How can a small protein grip a surface that mixes exposed aromatic and aliphatic side chains with a strand edge and charged groups? It has to cover greasy patches without leaving buried polar atoms unpaired. Here the surface belongs to GTP-dependent dephospho-CoA kinase from Thermofilum, and the binder is a 70-residue minibinder.

Target: MHRALRLKSTREARSAMAYPWGYVVFEDPPESVRFAAELIGDSIVVTVGDVVSWNFAEYFRSDLMVIDRRSRRVATERHPSLSVRIYTCENPPSTLSSECWEALSRALSDVNRGLRAAVLVNGEEDLLAIPAIILCPKGGWVVYGNWKGFLCLIPCTPLFKRIASTLLESFFEKEGADERDIAP

Starting binder: KKKIVLAIAVYAGIDKLSEEDRKLVLENRKEFEKKMEEQGFDSSSFNLALSIPKKNADDEEFKELLKFLK

Predicted structure:
């Protein structure tokens, strides 16, 4: 049985997912990453997406990378840290699967204990920024970029966690499961 | 601050902000809208984006969004 939240197929839902919700840095890497580092400092930082994860690993830090599973070999070669924990999950397009929600929860628990982690996603990882914000320890940051070249920084404060939850409530619907099968 | 703009426009309680904070918010909004139009976002995306943070935040939480712009 597939257990997931599915993005509604409305124009409003697609627009809400495309709009950057945090602080936006209109700079190219590495300058964008160096600026973000000044704001983030020693706080936990989660990067969602391959390019942002690689740029943060090279010019600053990523404590949790959420990346395409096909990037597994590149991630291992570029970040041979002994402390990197690897999780995998399936996330079909336009969904937030319970499997990936669980992988993020476990990875962030490790990060909160001082380890580094990666979640390797088979499918689409972009929407996982939403559960990452919800699960991220207070004081942490979720960072992503998009194809239009900006960097979005989201401090995981109570406000941004409520915004992320509102996005789920407004623009997603349960798919193929009862309530107990969907993450909290 | 230098090259950062607030994507979430601080609109709730703008009349309650100090004159300095209100000016900062309006200048940030103008710059953000300009850059987003250059990226091809339309006004319906702005309107939707504005409604969600207003629904979720009180005036003090909106004031905290300004700390990274000062």
């Amino acid at each position: 049985m597939h257990r997931a939240l599915r993005l509604k197929s409305t124009r409003e839902a697609r627009s809400a997912m495309a709009y950057p919700w945090g602080y936006v840095v209109f700079e190219d890497p590495p300058e964008s990453v160096r600026f973000a580092a000044e704001l983030i400092g020693d706080s936990i930082v989660v990067t969602v997406g391959d390019v942002v994860s690689w740029n943060f690993a090279e010019y600053f830090r990523s404590d949790l990378m959420v990346i395409d599973r096909r990037s597994r070999r590149v991630a291992t070669e570029r970040h041979p840290s002994l402390s990197v924990r690897i999780y995998t999950c399936e996330n079909p397009p336009s969904t937030l699967s319970s499997e990936c929600w669980e992988a993020l929860s476990r990875a962030l628990s490790d990060v909160n204990r001082g380890l580094r982690a990666a979640v390797l996603v088979n499918g689409e990882e972009d929407l996982l920024a939403i559960p990452a914000i919800i699960l991220c320890p207070k004081g942490g940051w979720v960072v992503y970029g998009n194809w239009k070249g900006f960097l979005c920084l989201i401090p995981c404060t109570p406000l941004f966690k409520r915004i992320a939850s509102t996005l789920l409530e407004s623009f997603f619907e349960k798919e193929g499961a009862d309530e107990r099968d969907i993450a909290p | 601050k230098k090259k950062i703009v607030l994507a979430i426009a601080v609109y709730a309680g703008i009349d309650k902000l100090s004159e300095e904070d209100r000016k900062l918010v309006l200048e940030n909004r103008k710059e953000f809208e300009k850059k987003m139009e250059e990226q091809g976002f339309d006004s319906s995306s702005f309107n939707l984006a504005l409604s969600i943070p207003k629904k979720n935040a009180d005036d003090e939480e909106f004031k905290e969004l300004l700390k990274f712009l000062k």

All structures are computed, and every effect on binding comes from a calculated interface score rather than an experiment. Each design makes replacements in the reference, the best binder so far, and residues belong to the binder unless marked as the target's.

## Design 1

What do I8V in helix 1 and F68L in helix 4 do together?

Result: The design scores far below the reference. I8 lies against target W21, and F68 against target Y23, L39 and W141. Both replacements shrink a hydrophobic side chain, but without a reliable pose neither can be singled out.

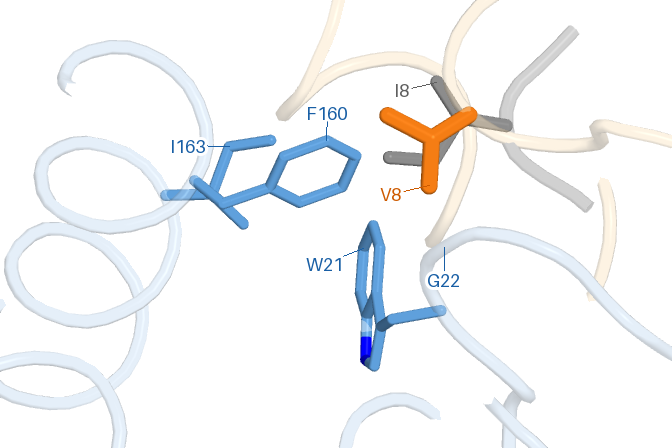
I8V near target W21, G22, F160 and I163, with the old side chain gray, the new one orange and target residues blue. These views use one predicted model apiece and draw its polar contacts as dashes; the discussion ignores those that don't recur across predictions.

## Design 2

How do K1M, I4G and A7S in the N-terminal loop fare?

Result: They score far below the reference, with no dependable pose. K1 has no steady partner, while A7 hydrogen-bonds through its backbone to target Y19 and G22. Glycine removes the I4 side chain that covers target Y23, V25 and F35, one plausible cost.

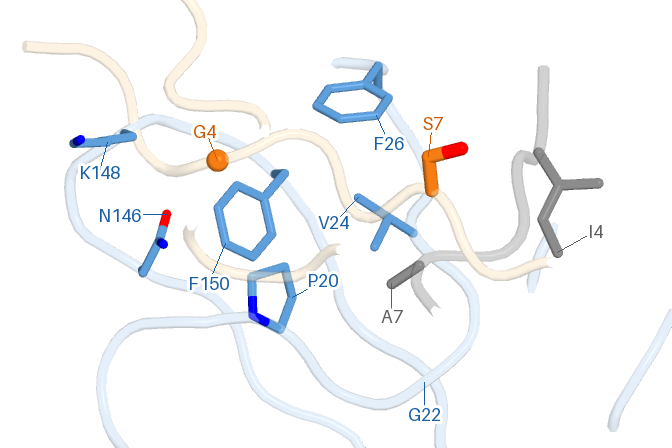
I4G and A7S laid onto the reference pose, near target G22, V24 and F26.

## Design 3

What follows from A7L in that loop and L65D in helix 4?

Result: The score falls below the reference, and the binder's placement is uncertain. Leucine may crowd the backbone pairing with target G22, while aspartate brings charge to where L65 meets the greasy target L159 and F160.

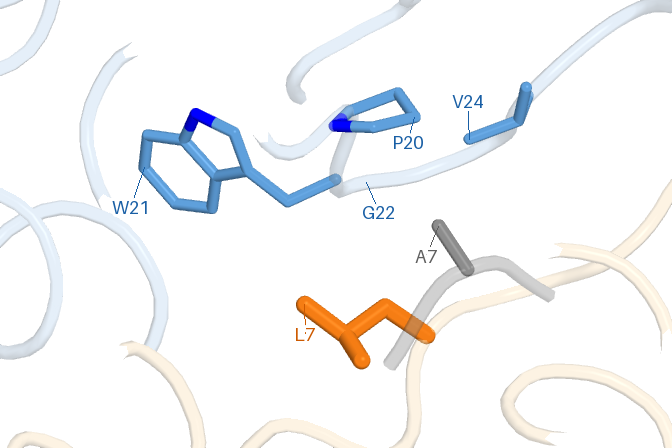
A7L near target P20, W21, G22 and V24.

## Design 4

What happens with A57V in the loop before helix 4 and E61G within that helix?

Result: This pair scores far below the reference and yields no trustworthy pose. Both original residues touch target L159, and E61 forms a salt bridge with target R162. Glycine cannot make that bridge and may also loosen the helix.

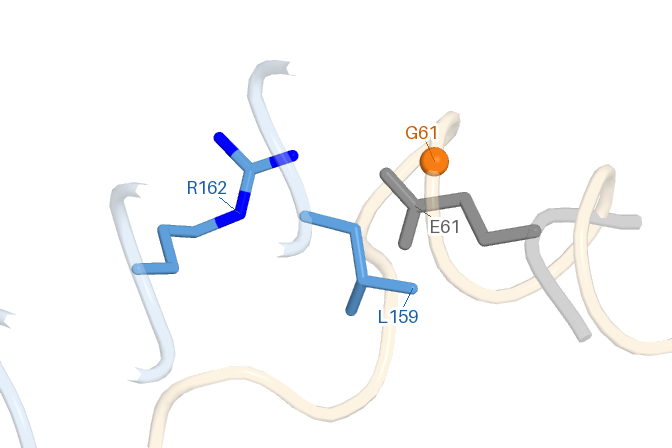
E61G near target L159 and R162.

## Design 5

How do the loop replacements V5L and L6Y fare with L65Q in helix 4?

Result: The design scores above the reference and replaces it. The loop shifts by one residue: Y6 takes over V5's backbone bond to target V24 and its contact with target F26, while L5 meets target Y23 and F35. Q65 keeps a backbone bond to target Y23 and adds a side-chain bond, and S45 gains a hydrogen bond to target S15. These gains apparently outweigh the loss of A7's pairing with target G22, though credit cannot be divided.

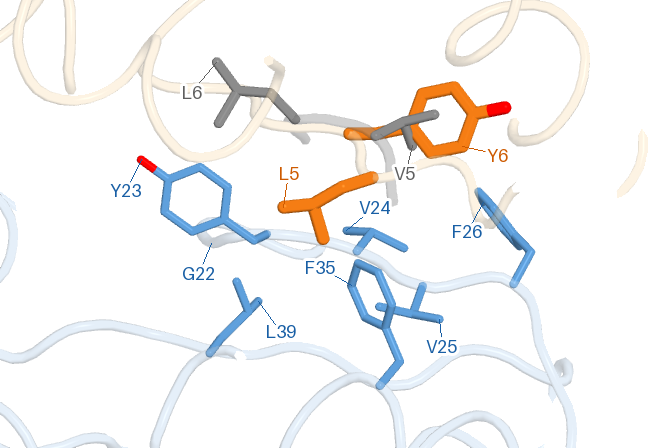
V5L and L6Y near target Y23, V24, F26 and F35.

## Design 6

What about A9V, N56S and E61R, in helices 1, 3 and 4?

Result: Their score is far below the reference, and no pose is convincing. Valine adds bulk against target F160, and serine may not reach target T166 as N56 does. Arginine turns the salt bridge with target R162 into a likely repulsion.

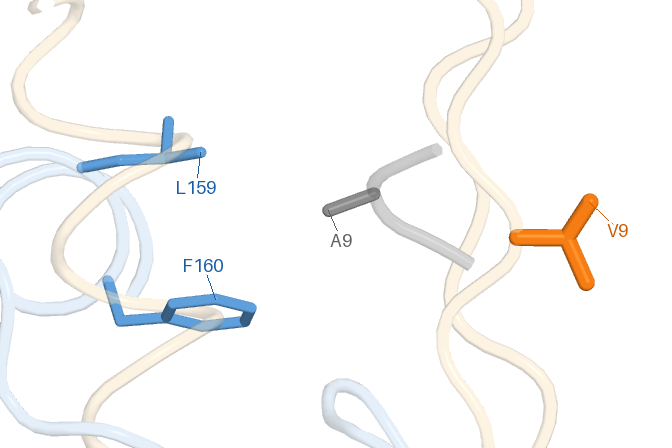
A9V laid onto the reference pose, near target L159 and F160.

## Design 7

How does the N-terminal loop respond to L5F and Y6I?

Result: The variant scores far below the reference, with an unresolved pose. Phenylalanine may be too bulky for L5's place against target Y23 and F35, and isoleucine lacks the ring Y6 offers target F26. Shape may matter beyond hydrophobicity.

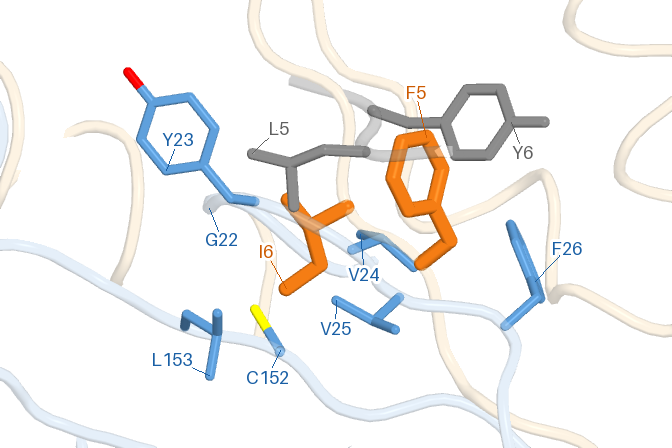
L5F and Y6I laid onto the reference pose, near target Y23, V24 and F26.

## Design 8

What does D58T do in the loop before helix 4?

Result: It scores above the reference and is carried forward. Neither residue touches the target steadily, so contacts do not explain the gain.

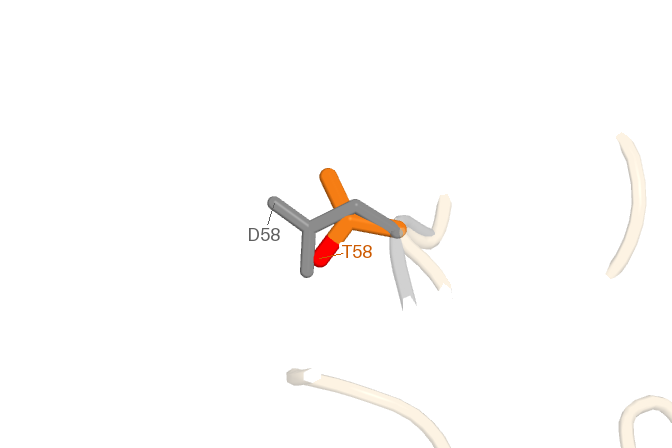
D58T, with no target residue close enough to draw.

## Design 9

How do N56Q in helix 3 and F68I in helix 4 compare?

Result: Scoring above the reference, this design succeeds it. Q56 retains the bonds to target R162 and T166. I68 stays on target Y23 and W141 but trades target L39 for target P155, while L69 now covers target Y23 and L39. This repacking may help, although Q65 loses its side-chain bond and neither replacement is tested alone.

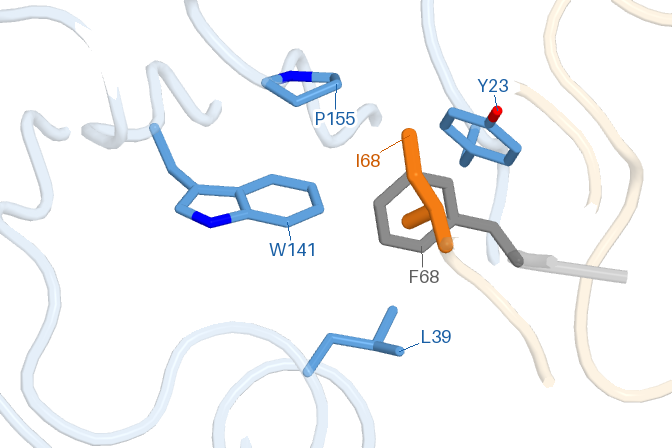
F68I near target Y23, L39, W141 and P155.

## Design 10

What comes of K3R near the N-terminus, A9P in helix 1 and L69P in helix 4?

Result: The score drops far below the reference, without a credible pose. K3 and A9 only graze the target, but L69 rests on target Y23 and L39. Proline lacks a backbone NH and could distort either helix.

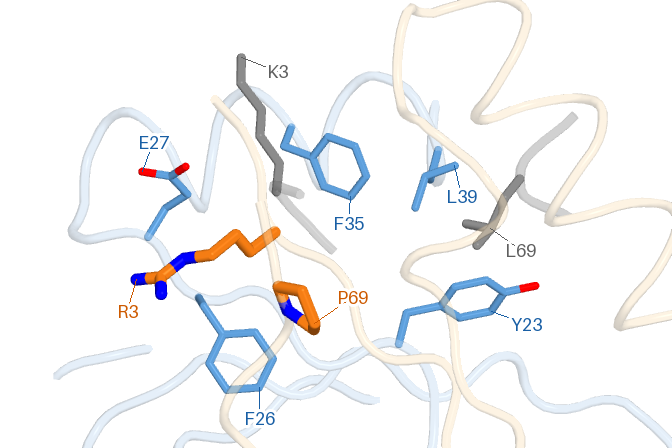
K3R and L69P near target Y23, E27, F35 and L39.

## Design 11

How do the loop replacements L5M and A7E fare with Q39I in helix 2?

Result: They score far below the reference and give no reliable placement. In the reference model the loop has slipped back, pairing L5 with target V24, and Q39 touches target K148. A7 nestles against target G22, Y23 and F160, where a charged glutamate seems a poor fit.

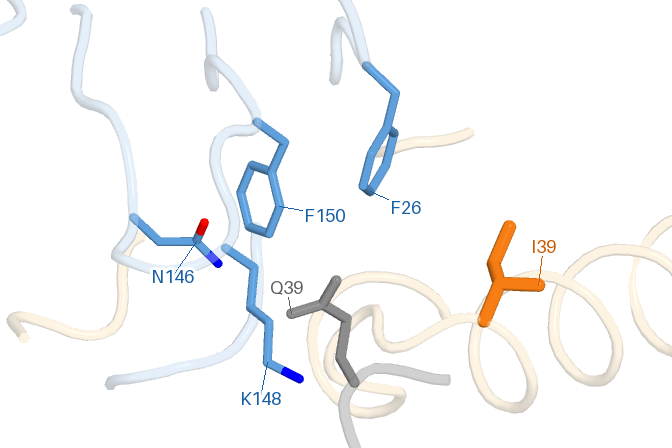
Q39I laid onto the reference pose, near target F26, K148 and F150.

## Design 12

What do I8V, Q56L and L69M, in helices 1, 3 and 4, do together?

Result: The design scores above the reference and takes its place. L56 gives up the hydrogen bond to target T166, keeps the backbone bond to target R162 and adds hydrophobic contact with target I163. V8 moves from target W21 to target Y19, and M69 only brushes target Y23. Y6 again pairs with target V24, and L5 reaches target L39. I8V also appears in design 1, so its effect depends on context or is masked by accompanying replacements.

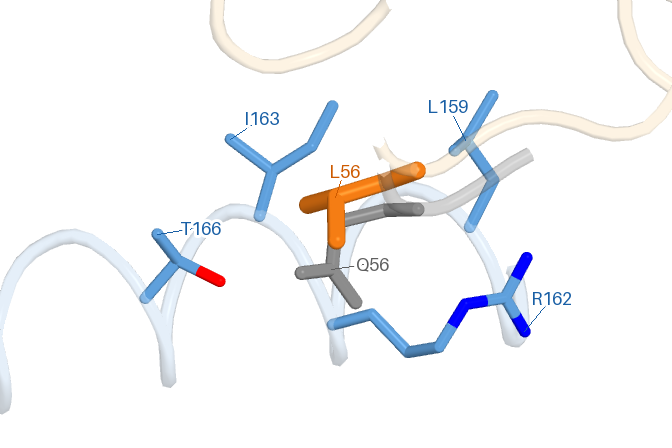
Q56L near target L159, R162, I163 and T166.

## Design 13

What happens with L56N alone, restoring the starting residue in helix 3?

Result: It scores far below the reference, and the pose becomes uncertain. Leucine's fit against target R162 and I163 probably matters. Earlier references accommodate asparagine, so this preference may depend on the surrounding sequence.

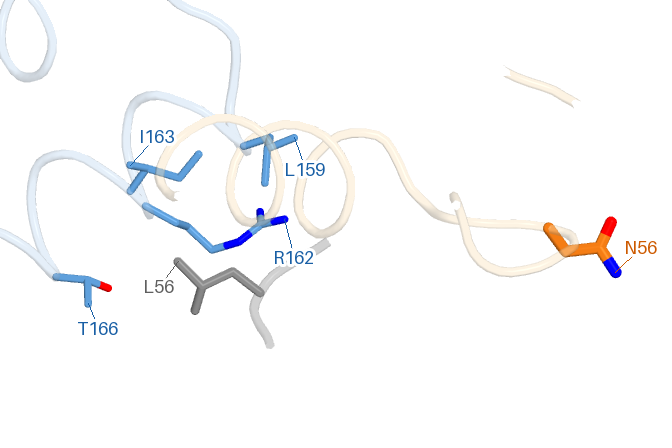
L56N laid onto the reference pose, near target R162, I163 and T166.

## Design 14

How do A7N in the N-terminal loop, E37K in helix 2 and P53V in helix 3 fare?

Result: The trio scores far below the reference. N7 gains a hydrogen bond to target Y23, V53 reaches target W21, and position 37 still has no steady partner. However, L5 loses target L39 and Y6 loses its packing against target V24 and F26, suggesting a poorly seated loop.

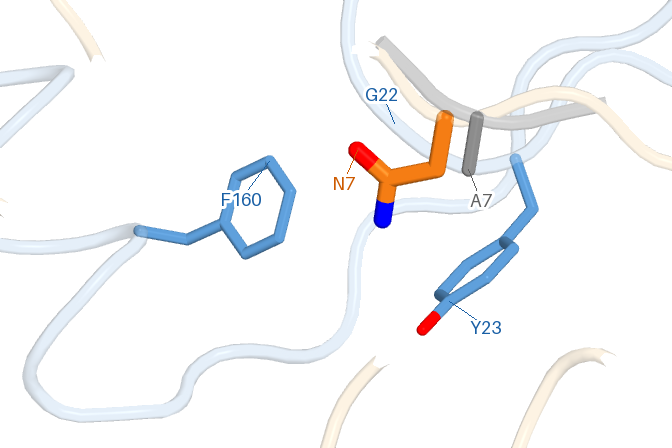
A7N near target G22, Y23 and F160.

## Design 15

What if A7N accompanies F32Y in helix 2 and L56N?

Result: Again the score is far below the reference. N7, Y32 and N56 gain hydrogen bonds to target Y23, Y19 and T166 respectively, but position 56 loses target I163. L56N is costly alone and may suffice to explain the drop.

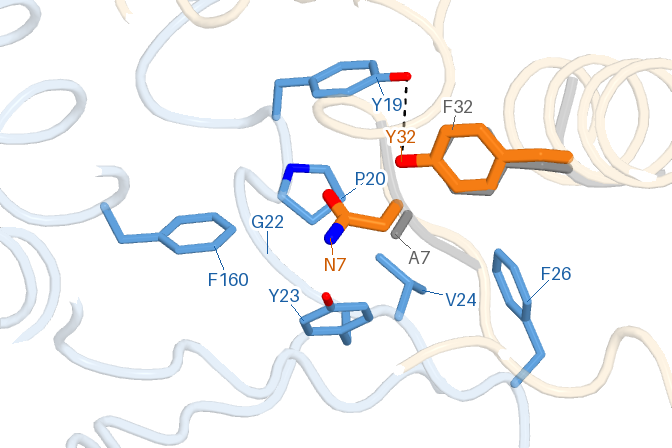
F32Y and A7N near target Y19, Y23, V24 and F26.

## Design 16

And A7N with S45A and P53V, both in helix 3?

Result: This combination scores far below the reference. N7 bonds to target Y23 and V53 meets target W21 and I163, while A45 loses the bond to target S15. As in design 14, L5 leaves target L39 and Y6 leaves target F26, casting suspicion on the shared replacements.

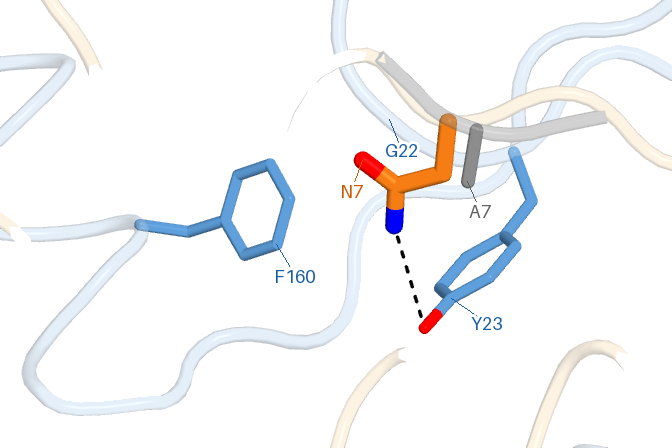
A7N beside target G22, Y23 and F160.

## Design 17

How do I4G and A7N in the N-terminal loop combine with L56N?

Result: They score far below the reference, with no dependable pose. I4 by now only skims target V24 and F35, and A7 rests on target Y23. Losing L56's contact with target I163 could explain the fall, leaving the loop replacements' share unknown.

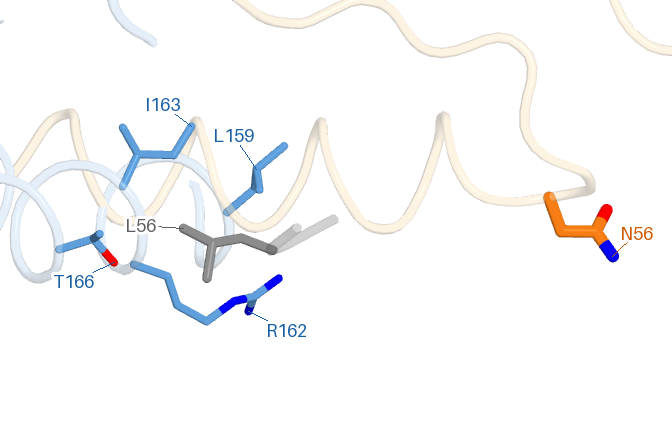
L56N laid onto the reference pose, beside target L159, R162, I163 and T166.

## Design 18

What does S45A in helix 3 do alone?

Result: It scores about level with the reference, which stays. Alanine keeps the contact with target Y19 but drops the hydrogen bond to target S15. That bond appears dispensable, making S45A an unlikely cause of design 16's fall.

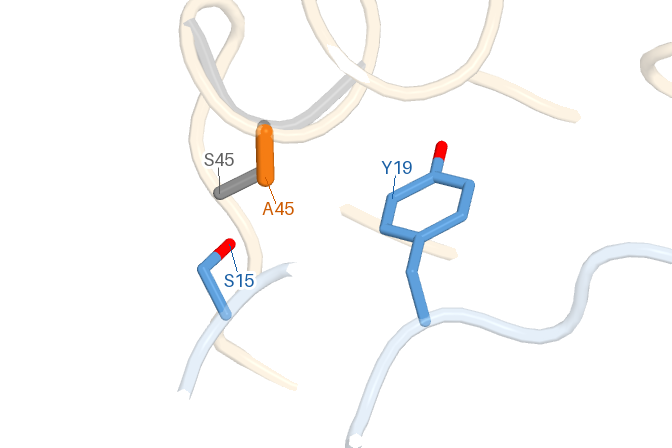
S45A near target S15 and Y19.

## What the target wants

Design 12 is the best overall and scores far above the start, with a confidently predicted interface. It carries V5L, L6Y, I8V, N56L, D58T, L65Q, F68I and L69M.

Final binder: KKKILYAVAVYAGIDKLSEEDRKLVLENRKEFEKKMEEQGFDSSSFNLALSIPKKLATDEEFKEQLKIMK

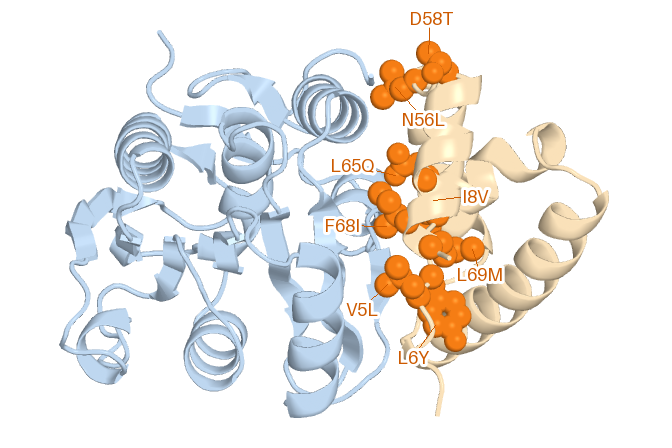
The final complex, with the target pale blue, the binder pale orange and side chains that differ from the start as orange spheres.

The predictions favor a loop paired with the backbone of target V24, with leucine at position 5 against target Y23, F35 and L39, and tyrosine at 6 over target F26. Position 7 seems best kept as alanine, although its replacements are never tested alone. Hydrophobic V8, F32, M36, F41, F46 and A49 surround target Y19, where position 45 accepts serine or alanine.

Along the target's C-terminal helix, the models favor nonpolar L48, I52 and A57, an acidic residue at 61 facing target R162 and, most clearly, leucine over asparagine at 56 beside target I163. Neutral Q65 and aliphatic I68 complete the contacts with target Y23, and threonine is preferred to aspartate at 58 for reasons the interface does not show.

The predictions also argue, from combined replacements, against charge at 7 or 65, glycine at 4, loss of the acid at 61 and new prolines in helices. Above all, they discourage trading hydrophobic fit for extra hydrogen bonds.